The target was protein mmf1 from Dothideomycetes.

Target sequence: MIEGTVQDRTKQILQNLASVLEAAGSDMSRVIKVNIFLTDMGDFGAMNEVYDTFFTAPKPARTCVAVKSLPLGTDVEIECIASTDSPKL

Starting antibody Fv, numbered sequentially along each chain: VH: EVQLQQSGPELVKPGASVKISCKASGYTSDIVFAHWVKQSHGKSLEWVGYTFIQNGKTGYNQKFKSKATLTLDNSSRTAYMELRSLTSEDSAVYYCVRQDYDDDNNNFIYWGQGTTLTVSS VL: DIKMTQSPSSMYASLGERVTITCKASQGLYNALSWFQQKPGKSPKTLIYRISNLMDGVPSRFSGSGSGQDYSLTISSLEYEDMGIYYCLQSLGKSLTFGAGTKLELK

Predicted structure:
Amino acid sequence: MIEGTVQDRTKQILQNLASVLEAAGSDMSRVIKVNIFLTDMGDFGAMNEVYDTFFTAPKPARTCVAVKSLPLGTDVEIECIASTDSPKL
Amino acid sequence: EVQLQQSGPELVKPGASVKISCKASGYTSDIVFAHWVKQSHGKSLEWVGYTFIQNGKTGYNQKFKSKATLTLDNSSRTAYMELRSLTSEDSAVYYCVRQDYDDDNNNFIYWGQGTTLTVSS
Amino acid sequence: DIKMTQSPSSMYASLGERVTITCKASQGLYNALSWFQQKPGKSPKTLIYRISNLMDGVPSRFSGSGSGQDYSLTISSLEYEDMGIYYCLQSLGKSLTFGAGTKLELK
């Protein structure tokens, strides 16, 4: 788990997602849905400002919800769905 | 357009409690916070706390944690702030402040008309 | 808490004059900076959101700029109706915090 602020953790998660997408023949511009999980909705502003640096218009559909806890005691988790143009593997 | 209607002015005695309401009308986003802000006699604004409208979860400024209780009536979409054990230091104008996030990450701030609280013996 | 240091605390200016008010944050805010105006006896009115975007109905003589920790509100040509108190507000953290305000008075 990355120490620091919710901004630092959000940045790391989104960087990791970008790397996974590139390895799968996709990229952040092809993301169609993002799900964000916060343990404290008071962190939404800080999370959102970092999130905004990773996506341009038109932005993907987004759901953000508060949860009681997350694995490893983190305060934020993010997952996404993206399209690819890769032909049959 | 978002419009905020707060309850009317209050004149109360020291030691009493008061409950101030704030009802919003207009468009509703999925991510909406109802904040409360104290302004005393033209001084700096102080943040009291928030209620997250979707589920009623709250967060408080530590300074106000023993003074204020924030609640939400989901059916009427009315946010409330109760102030207890009132003293003259609690005399102020209290604003509800709505913070909406839209799909383009715009962060809109809307102000209520204010509720004047006067605590006097 | 994110501290907002606003200056000047008050100023006098003439009609048509260019006015600049500044805020310094104790940390970077990304785009989570707004400006609002409060006229005597009135509730506050948001003028600018996300550093530089005008709310609907706000005259184009108002503008905002800045990045990182340093932000400015500018009135390009002061009008009589612009008298009042101006505040900056940060919405990055869990709390909202405000500048101490700048009282703008006509000379």

All structures and better-or-worse verdicts here came from computational predictions, not from measurements.

## Variant 1: light-chain Arg50→His

Light-chain Arg50, in CDR-L2, formed salt bridges with target Glu49 and Asp52. The His variant was predicted to bind worse than the starting baseline. His50 only grazed Glu49, probably because this shorter, mostly neutral side chain could not pair with the helix's acids.

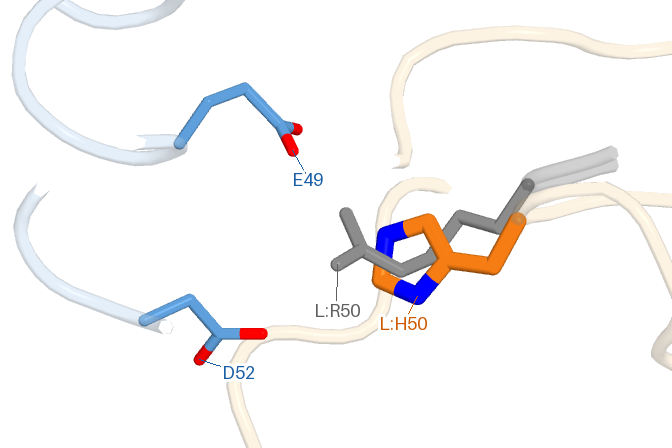
Light-chain Arg50→His near target Glu49 and Asp52, with the old side chain gray, the new one orange and target residues blue. Here and below, any dashes link polar atoms that lie close in one sampled model; some don't hold up in repeat predictions, and the text doesn't count them.

## Variant 2: light-chain Arg50→Thr

The same salt-bridging arginine became threonine. With this edit in place, the modelled target was engaged far worse than by the baseline. No reliable pose emerged, but threonine presumably lacked the reach and charge needed here.

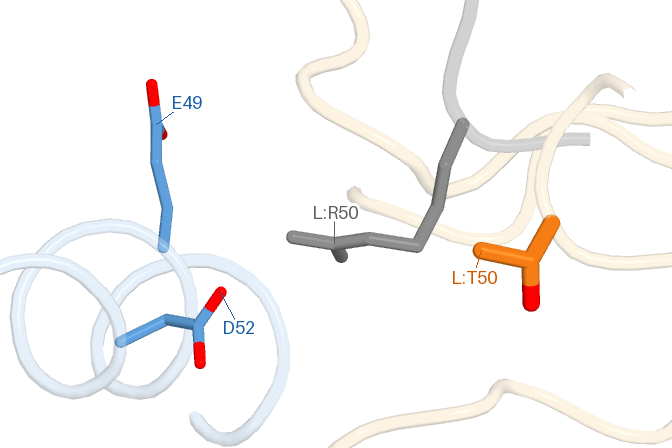
Light-chain Arg50→Thr with target Glu49 and Asp52.

## Variant 3: heavy-chain Phe33→Trp

Heavy-chain Phe33, in CDR-H1, packed against target Met41 and Phe44. The predicted interaction suffered with tryptophan. Trp33 touched the same residues, so the contacts gave no clear explanation, though the larger ring may have fitted this hydrophobic patch less comfortably.

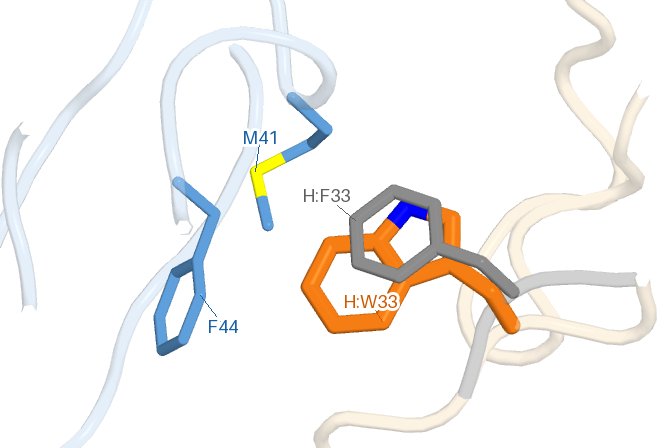
Heavy-chain Phe33→Trp with target Met41 and Phe44.

## Variant 4: heavy-chain Tyr50→Phe

Heavy-chain Tyr50, in CDR-H2, lay against target Gly42 and hydrogen-bonded to its backbone and to Asp40. The binder bearing Phe50 was predicted to stick better, and it became the baseline.

Phe50 gave up those hydrogen bonds and packed against Met41 as well as Gly42. Elsewhere, heavy-chain Asp103 reached target Ala61 and the Arg62 backbone. A hydroxyl must shed water to enter an interface, and this one's bonds may not have repaid that cost.

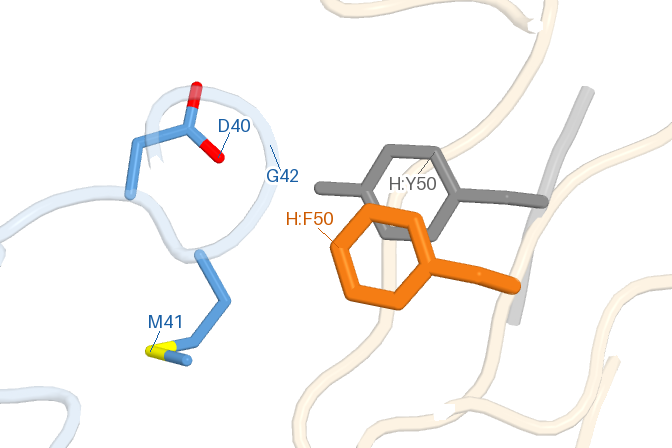
Heavy-chain Tyr50→Phe with target Asp40, Met41 and Gly42.

## Variant 5: heavy-chain Phe52→Leu and Asn55→Arg, light-chain Leu92→Gln

In CDR-H2, Phe52 rested on target Met41 and Asn55 brushed Ala66. Leu92, in CDR-L3, packed against target Ala46 and Glu49, with a backbone hydrogen bond to Ala46. On this prediction, the edits together would make binding far weaker. There was no trustworthy pose. Poorer hydrophobic packing was plausible, but no edit could be singled out.

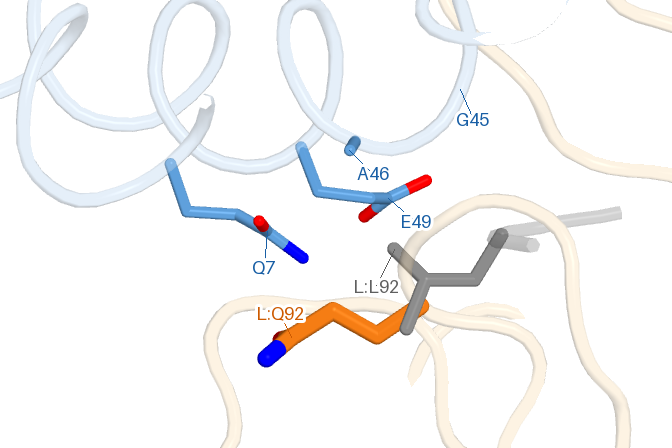
Light-chain Leu92→Gln with target Gln7, Ala46 and Glu49.

## Variant 6: heavy-chain Phe52→His, light-chain Ala32→Val and Lys94→Arg

Phe52 contacted target Met41, Ala32 sat against Glu49, and Lys94 formed salt bridges with Asp40 and Asp43. With these edits introduced, predicted affinity fell sharply. The pose was again uncertain. This variant and the previous one both replaced Phe52, which hinted that its ring mattered without isolating it.

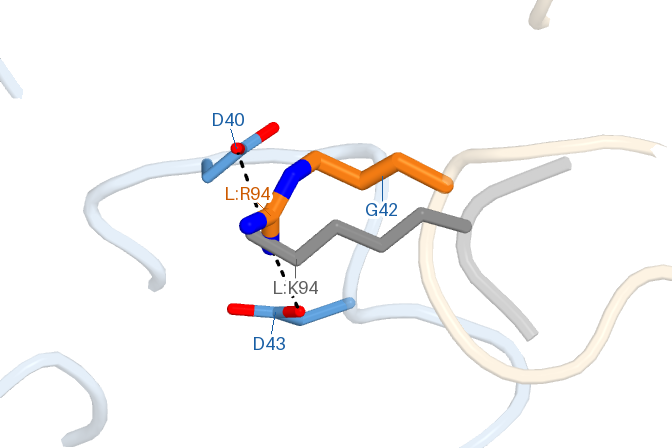
Light-chain Lys94→Arg with target Asp40, Gly42 and Asp43.

## Variant 7: heavy-chain Tyr101→Asn

Heavy-chain Tyr101, in CDR-H3, packed against target Phe44 and Asn48. The Asn variant was predicted to bind about equally, and the baseline kept tyrosine. Asn101 still touched Phe44, suggesting that the aromatic ring was dispensable.

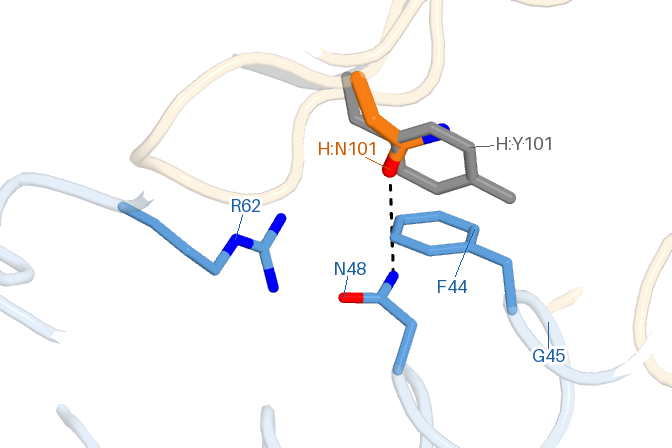
Heavy-chain Tyr101→Asn with target Phe44 and Asn48.

## Variant 8: heavy-chain Tyr101→Trp

The same tyrosine, against target Phe44 and Asn48, became tryptophan. In the model, the target was engaged far worse than by the baseline. Trp101 added contact with Gly45, but heavy-chain Ile31 lost target Cys64, and heavy-chain Asp103 lost Ala61 and Arg62. Since a smaller residue was tolerated, the extra bulk probably displaced neighboring loops.

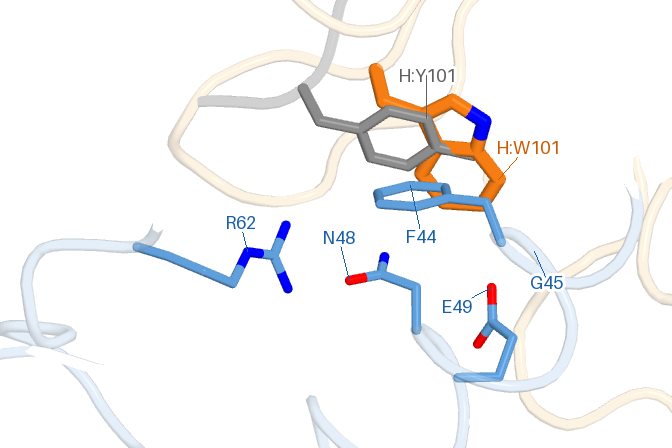
Heavy-chain Tyr101→Trp with target Phe44, Gly45 and Asn48.

## Variant 9: heavy-chain Asn105→Glu

Heavy-chain Asn105, in CDR-H3, hydrogen-bonded to target Asn48, Asp52 and Arg62. The computed interaction was essentially unaffected, and the edit was not kept. Glu105 formed salt bridges with Lys59 and Arg62 but sat close to the like-charged Asp52, so attraction and repulsion may have cancelled.

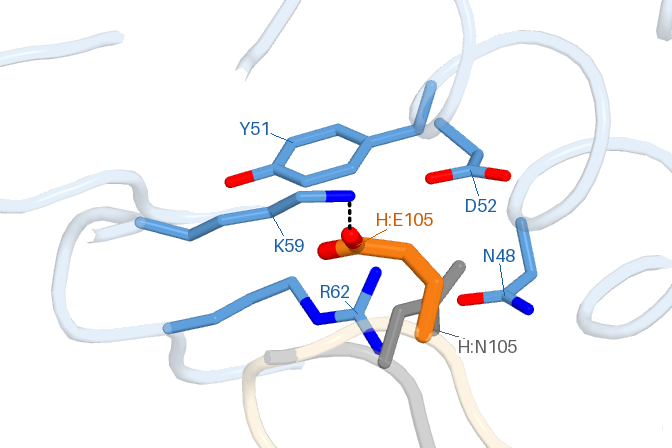
Heavy-chain Asn105→Glu with target Asp52, Lys59 and Arg62.

## Variant 10: light-chain Arg50→Trp

Light-chain Arg50 still paired with target Glu49 and Asp52. The binder bearing tryptophan there was expected to stick worse than the baseline. Trp50 packed against both acids and hydrogen-bonded to Glu49. Alongside histidine and threonine, this suggested that contact alone could not replace the positive charge.

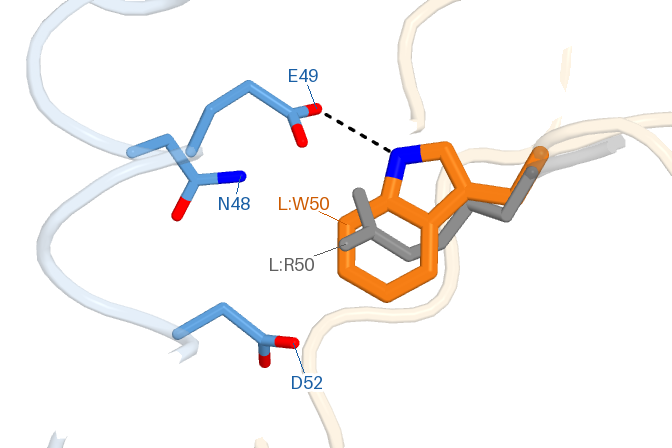
Light-chain Arg50→Trp with target Glu49 and Asp52.

## Variant 11: heavy-chain Asp102→Glu, light-chain Leu92→Phe and Gly93→Phe

Asp102 grazed target Arg62, Leu92 lay against Ala46 and Glu49, and Gly93 skimmed Gly42. On this prediction, the combination would make binding much weaker.

Phe92 kept leucine's contacts and added Gln7, while Phe93 gained nothing and Glu102 had no stable target contact. Replacing a glycine may have strained CDR-L3, or CDR-H3 may have shifted, but the effects could not be separated.

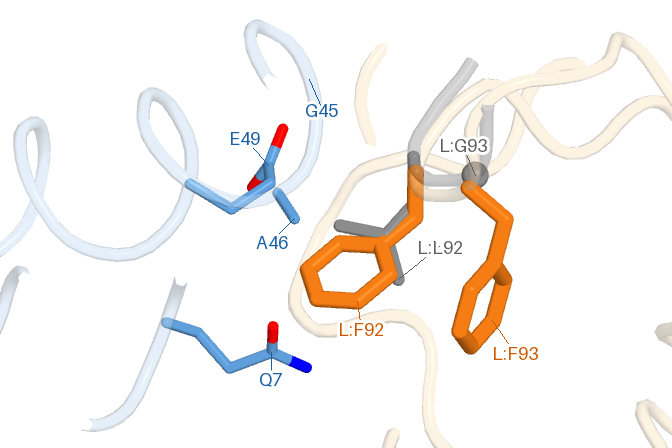
Light-chain Leu92→Phe and Gly93→Phe with target Gln7, Ala46 and Glu49.

## Variant 12: heavy-chain Tyr101→Phe and Asp102→Leu, light-chain Tyr30→Asn

Tyr101 touched target Phe44 and Asn48, Asp102 was marginally near Arg62, and Tyr30, in CDR-L1, packed against Glu49 and Val50. With these edits introduced, computed affinity fell steeply.

Phe101 and Leu102 made much the same contacts as their predecessors. Asn30 lost Val50 but hydrogen-bonded to Gln7, and heavy-chain Ile31 and Asp103 lost contacts along the target's strand. The cause remained unclear, though the two most damaging variants with a usable pose had also altered this stretch of CDR-H3.

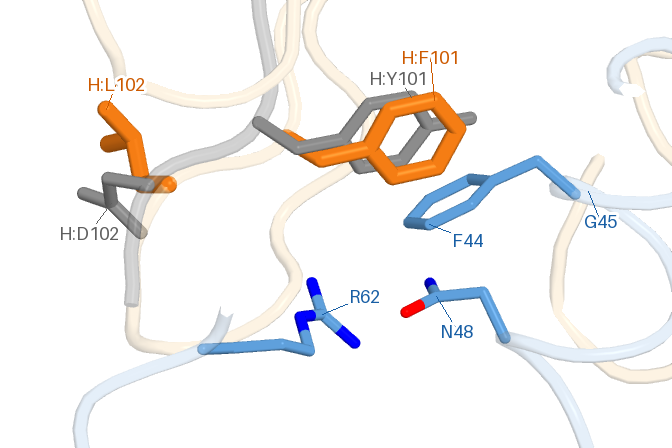
Heavy-chain Tyr101→Phe and Asp102→Leu with target Phe44, Asn48 and Arg62.

## Variant 13: light-chain Leu92→Tyr

Light-chain Leu92 packed against target Ala46 and Glu49 and shared a backbone hydrogen bond with Ala46. The Tyr variant was predicted to bind better and became the baseline.

Tyr92 preserved those contacts, and both packed against and hydrogen-bonded to Gln7. The ring probably extended the interface while its hydroxyl found a partner. Phe92 had also reached Gln7, without that hydrogen bond, but its accompanying edits prevented a fair comparison.

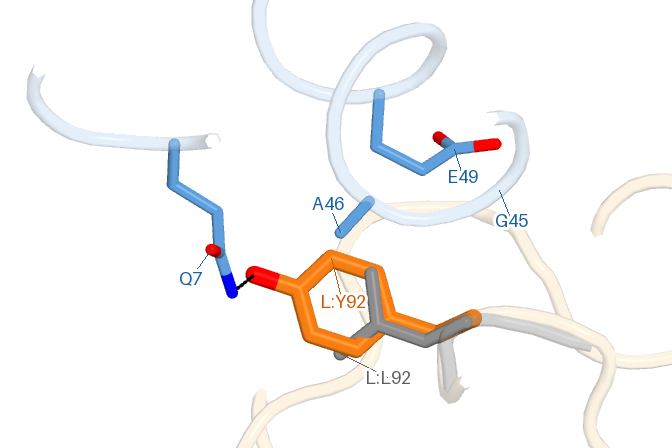
Light-chain Leu92→Tyr with target Gln7, Ala46 and Glu49.

## Variant 14: heavy-chain Lys57→Val, light-chain Tyr30→Arg and Asn31→Lys

Lys57, in CDR-H2, rested on target Ala66. Tyr30 now packed against Glu49 and Thr53, and the Asn31 backbone hydrogen-bonded to Glu49. With these edits in place, the modelled target was engaged better, and all were carried into the baseline.

Val57 added packing against Met41, Arg30 formed salt bridges with Glu49 and Asp52, and Lys31 kept the backbone bond. Heavy-chain Asp102 and Asp104 also gained hydrogen bonds to target Arg62 and Lys59, respectively. More positive charge by the acids and more hydrophobic surface by Met41 were both plausible reasons, but neither was tested alone.

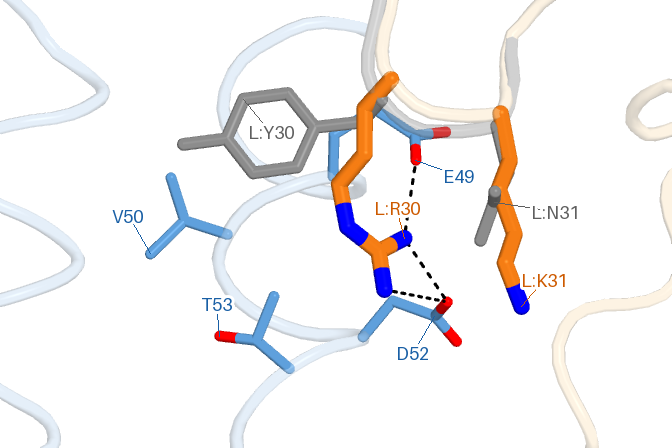
Light-chain Tyr30→Arg and Asn31→Lys with target Glu49, Asp52 and Thr53.

## Variant 15: heavy-chain Phe50→Tyr and Asp104→Arg, light-chain Arg50→Tyr

Phe50 packed against target Met41 and Gly42, Asp104 hydrogen-bonded to the Lys59 backbone, and Arg50 paired with Glu49 and Asp52. The predicted interaction suffered badly, and no dependable pose was found. The set reversed an earlier gain and removed a seemingly important charge, so the share due to Arg104 was unknown.

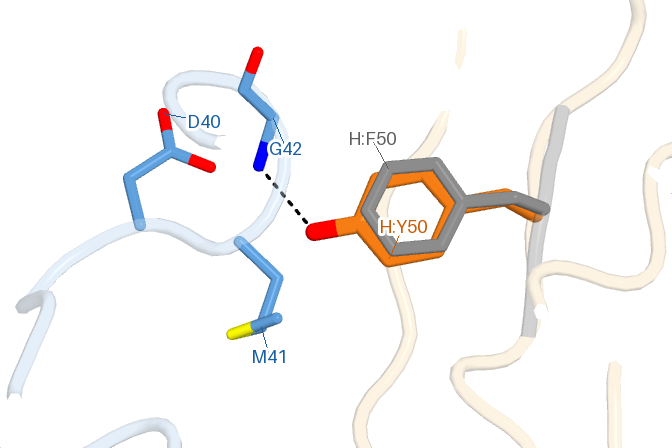
Heavy-chain Phe50→Tyr with target Asp40, Met41 and Gly42.

## Variant 16: light-chain Leu29→Asn

Light-chain Leu29, in CDR-L1, made only glancing contact with target Glu49. The binder bearing Asn29 was predicted to stick far worse than the baseline.

Asn29 was similarly peripheral, but neighboring Arg30 lost its packing and its salt bridge to target Asp52, which Lys31 took up instead. Leucine probably supported the loop from within, a job that a polar side chain would do poorly.

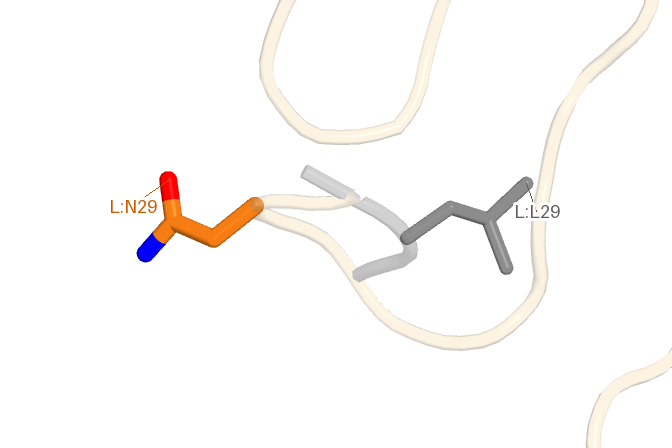
Light-chain Leu29→Asn, with the old binder laid onto the new pose and no target residue close enough to draw.

## Variant 17: heavy-chain Asp103→Ala

Heavy-chain Asp103 packed against target Ala61 and hydrogen-bonded to the Arg62 backbone. On this prediction, alanine would make binding about the same, and the baseline stood.

Ala103 merely brushed Lys59 and Pro60, while heavy-chain Gln54 regained a hydrogen bond to the target Cys64 backbone. Losing Asp103's contacts was therefore unlikely to explain the earlier declines by itself.

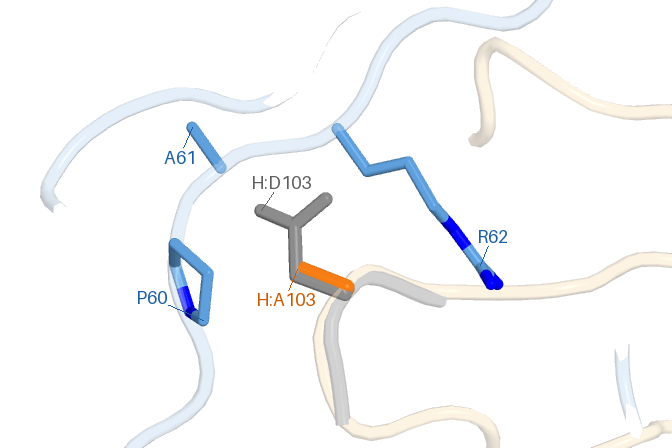
Heavy-chain Asp103→Ala with target Pro60, Ala61 and Arg62.

## Variant 18: heavy-chain Asp104→Tyr

Heavy-chain Asp104 hydrogen-bonded to the backbone of target Lys59. With tyrosine introduced, predicted affinity fell sharply. Tyr104 packed against Pro58 instead, and heavy-chain Asp102 and Asp103 lost their bonds to Arg62. The bulky ring probably pushed CDR-H3 out of position.

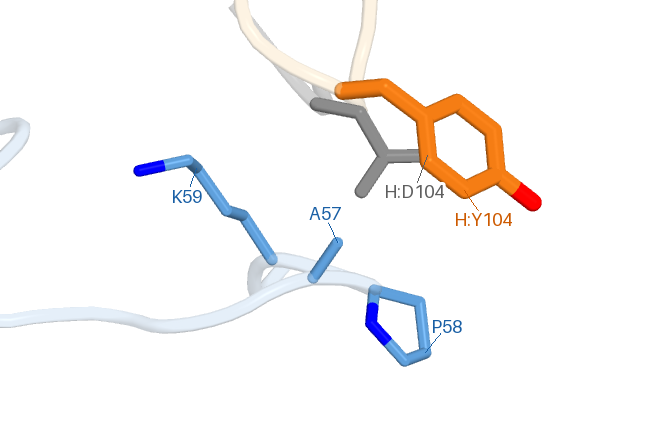
Heavy-chain Asp104→Tyr with target Pro58 and Lys59.

## The final design and what the predictions favored

Variant 14 was the overall best, with a confidently modelled interface and far better predicted binding than the start. It carried heavy-chain Tyr50→Phe and Lys57→Val, plus light-chain Tyr30→Arg, Asn31→Lys and Leu92→Tyr.

Final sequence: VH: EVQLQQSGPELVKPGASVKISCKASGYTSDIVFAHWVKQSHGKSLEWVGFTFIQNGVTGYNQKFKSKATLTLDNSSRTAYMELRSLTSEDSAVYYCVRQDYDDDNNNFIYWGQGTTLTVSS VL: DIKMTQSPSSMYASLGERVTITCKASQGLRKALSWFQQKPGKSPKTLIYRISNLMDGVPSRFSGSGSGQDYSLTISSLEYEDMGIYYCLQSYGKSLTFGAGTKLELK

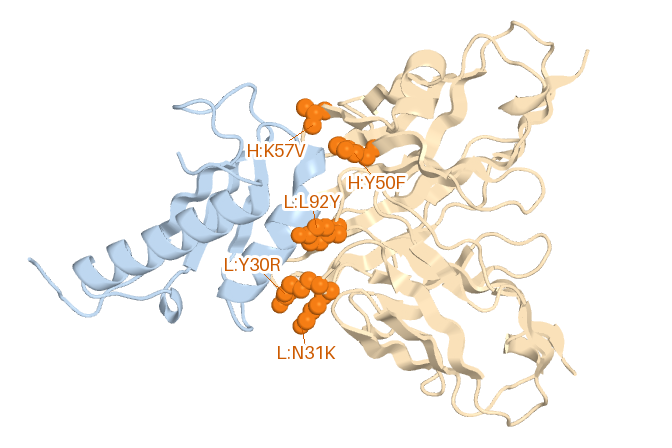
The whole final complex, with the target pale blue, the binder pale orange and side chains that differ from the start as orange spheres.

Around target Met41 and Phe44, the predictions favored hydrophobic side chains: heavy-chain Ile31, Phe33, Phe50, Phe52 and Val57. Phenylalanine beat tryptophan at position 33 and tyrosine at position 50.

At the target's acids, they favored long, positively charged side chains. Light-chain Arg50 had the clearest support, facing Glu49 and Asp52 alongside Arg30, while light-chain Lys94 paired with Asp40 and Asp43. Light-chain Tyr92 usefully reached Gln7, and light-chain Leu29 appeared to need its hydrophobic character to support CDR-L1.

Along target Lys59 to Arg62, they favored a polar CDR-H3 that kept heavy-chain Asp104, with some freedom at positions 101, 103 and 105. The main things to avoid were removing the charge at light-chain 50, putting a polar residue at light-chain 29, and adding bulk at heavy-chain 33, 101 or 104.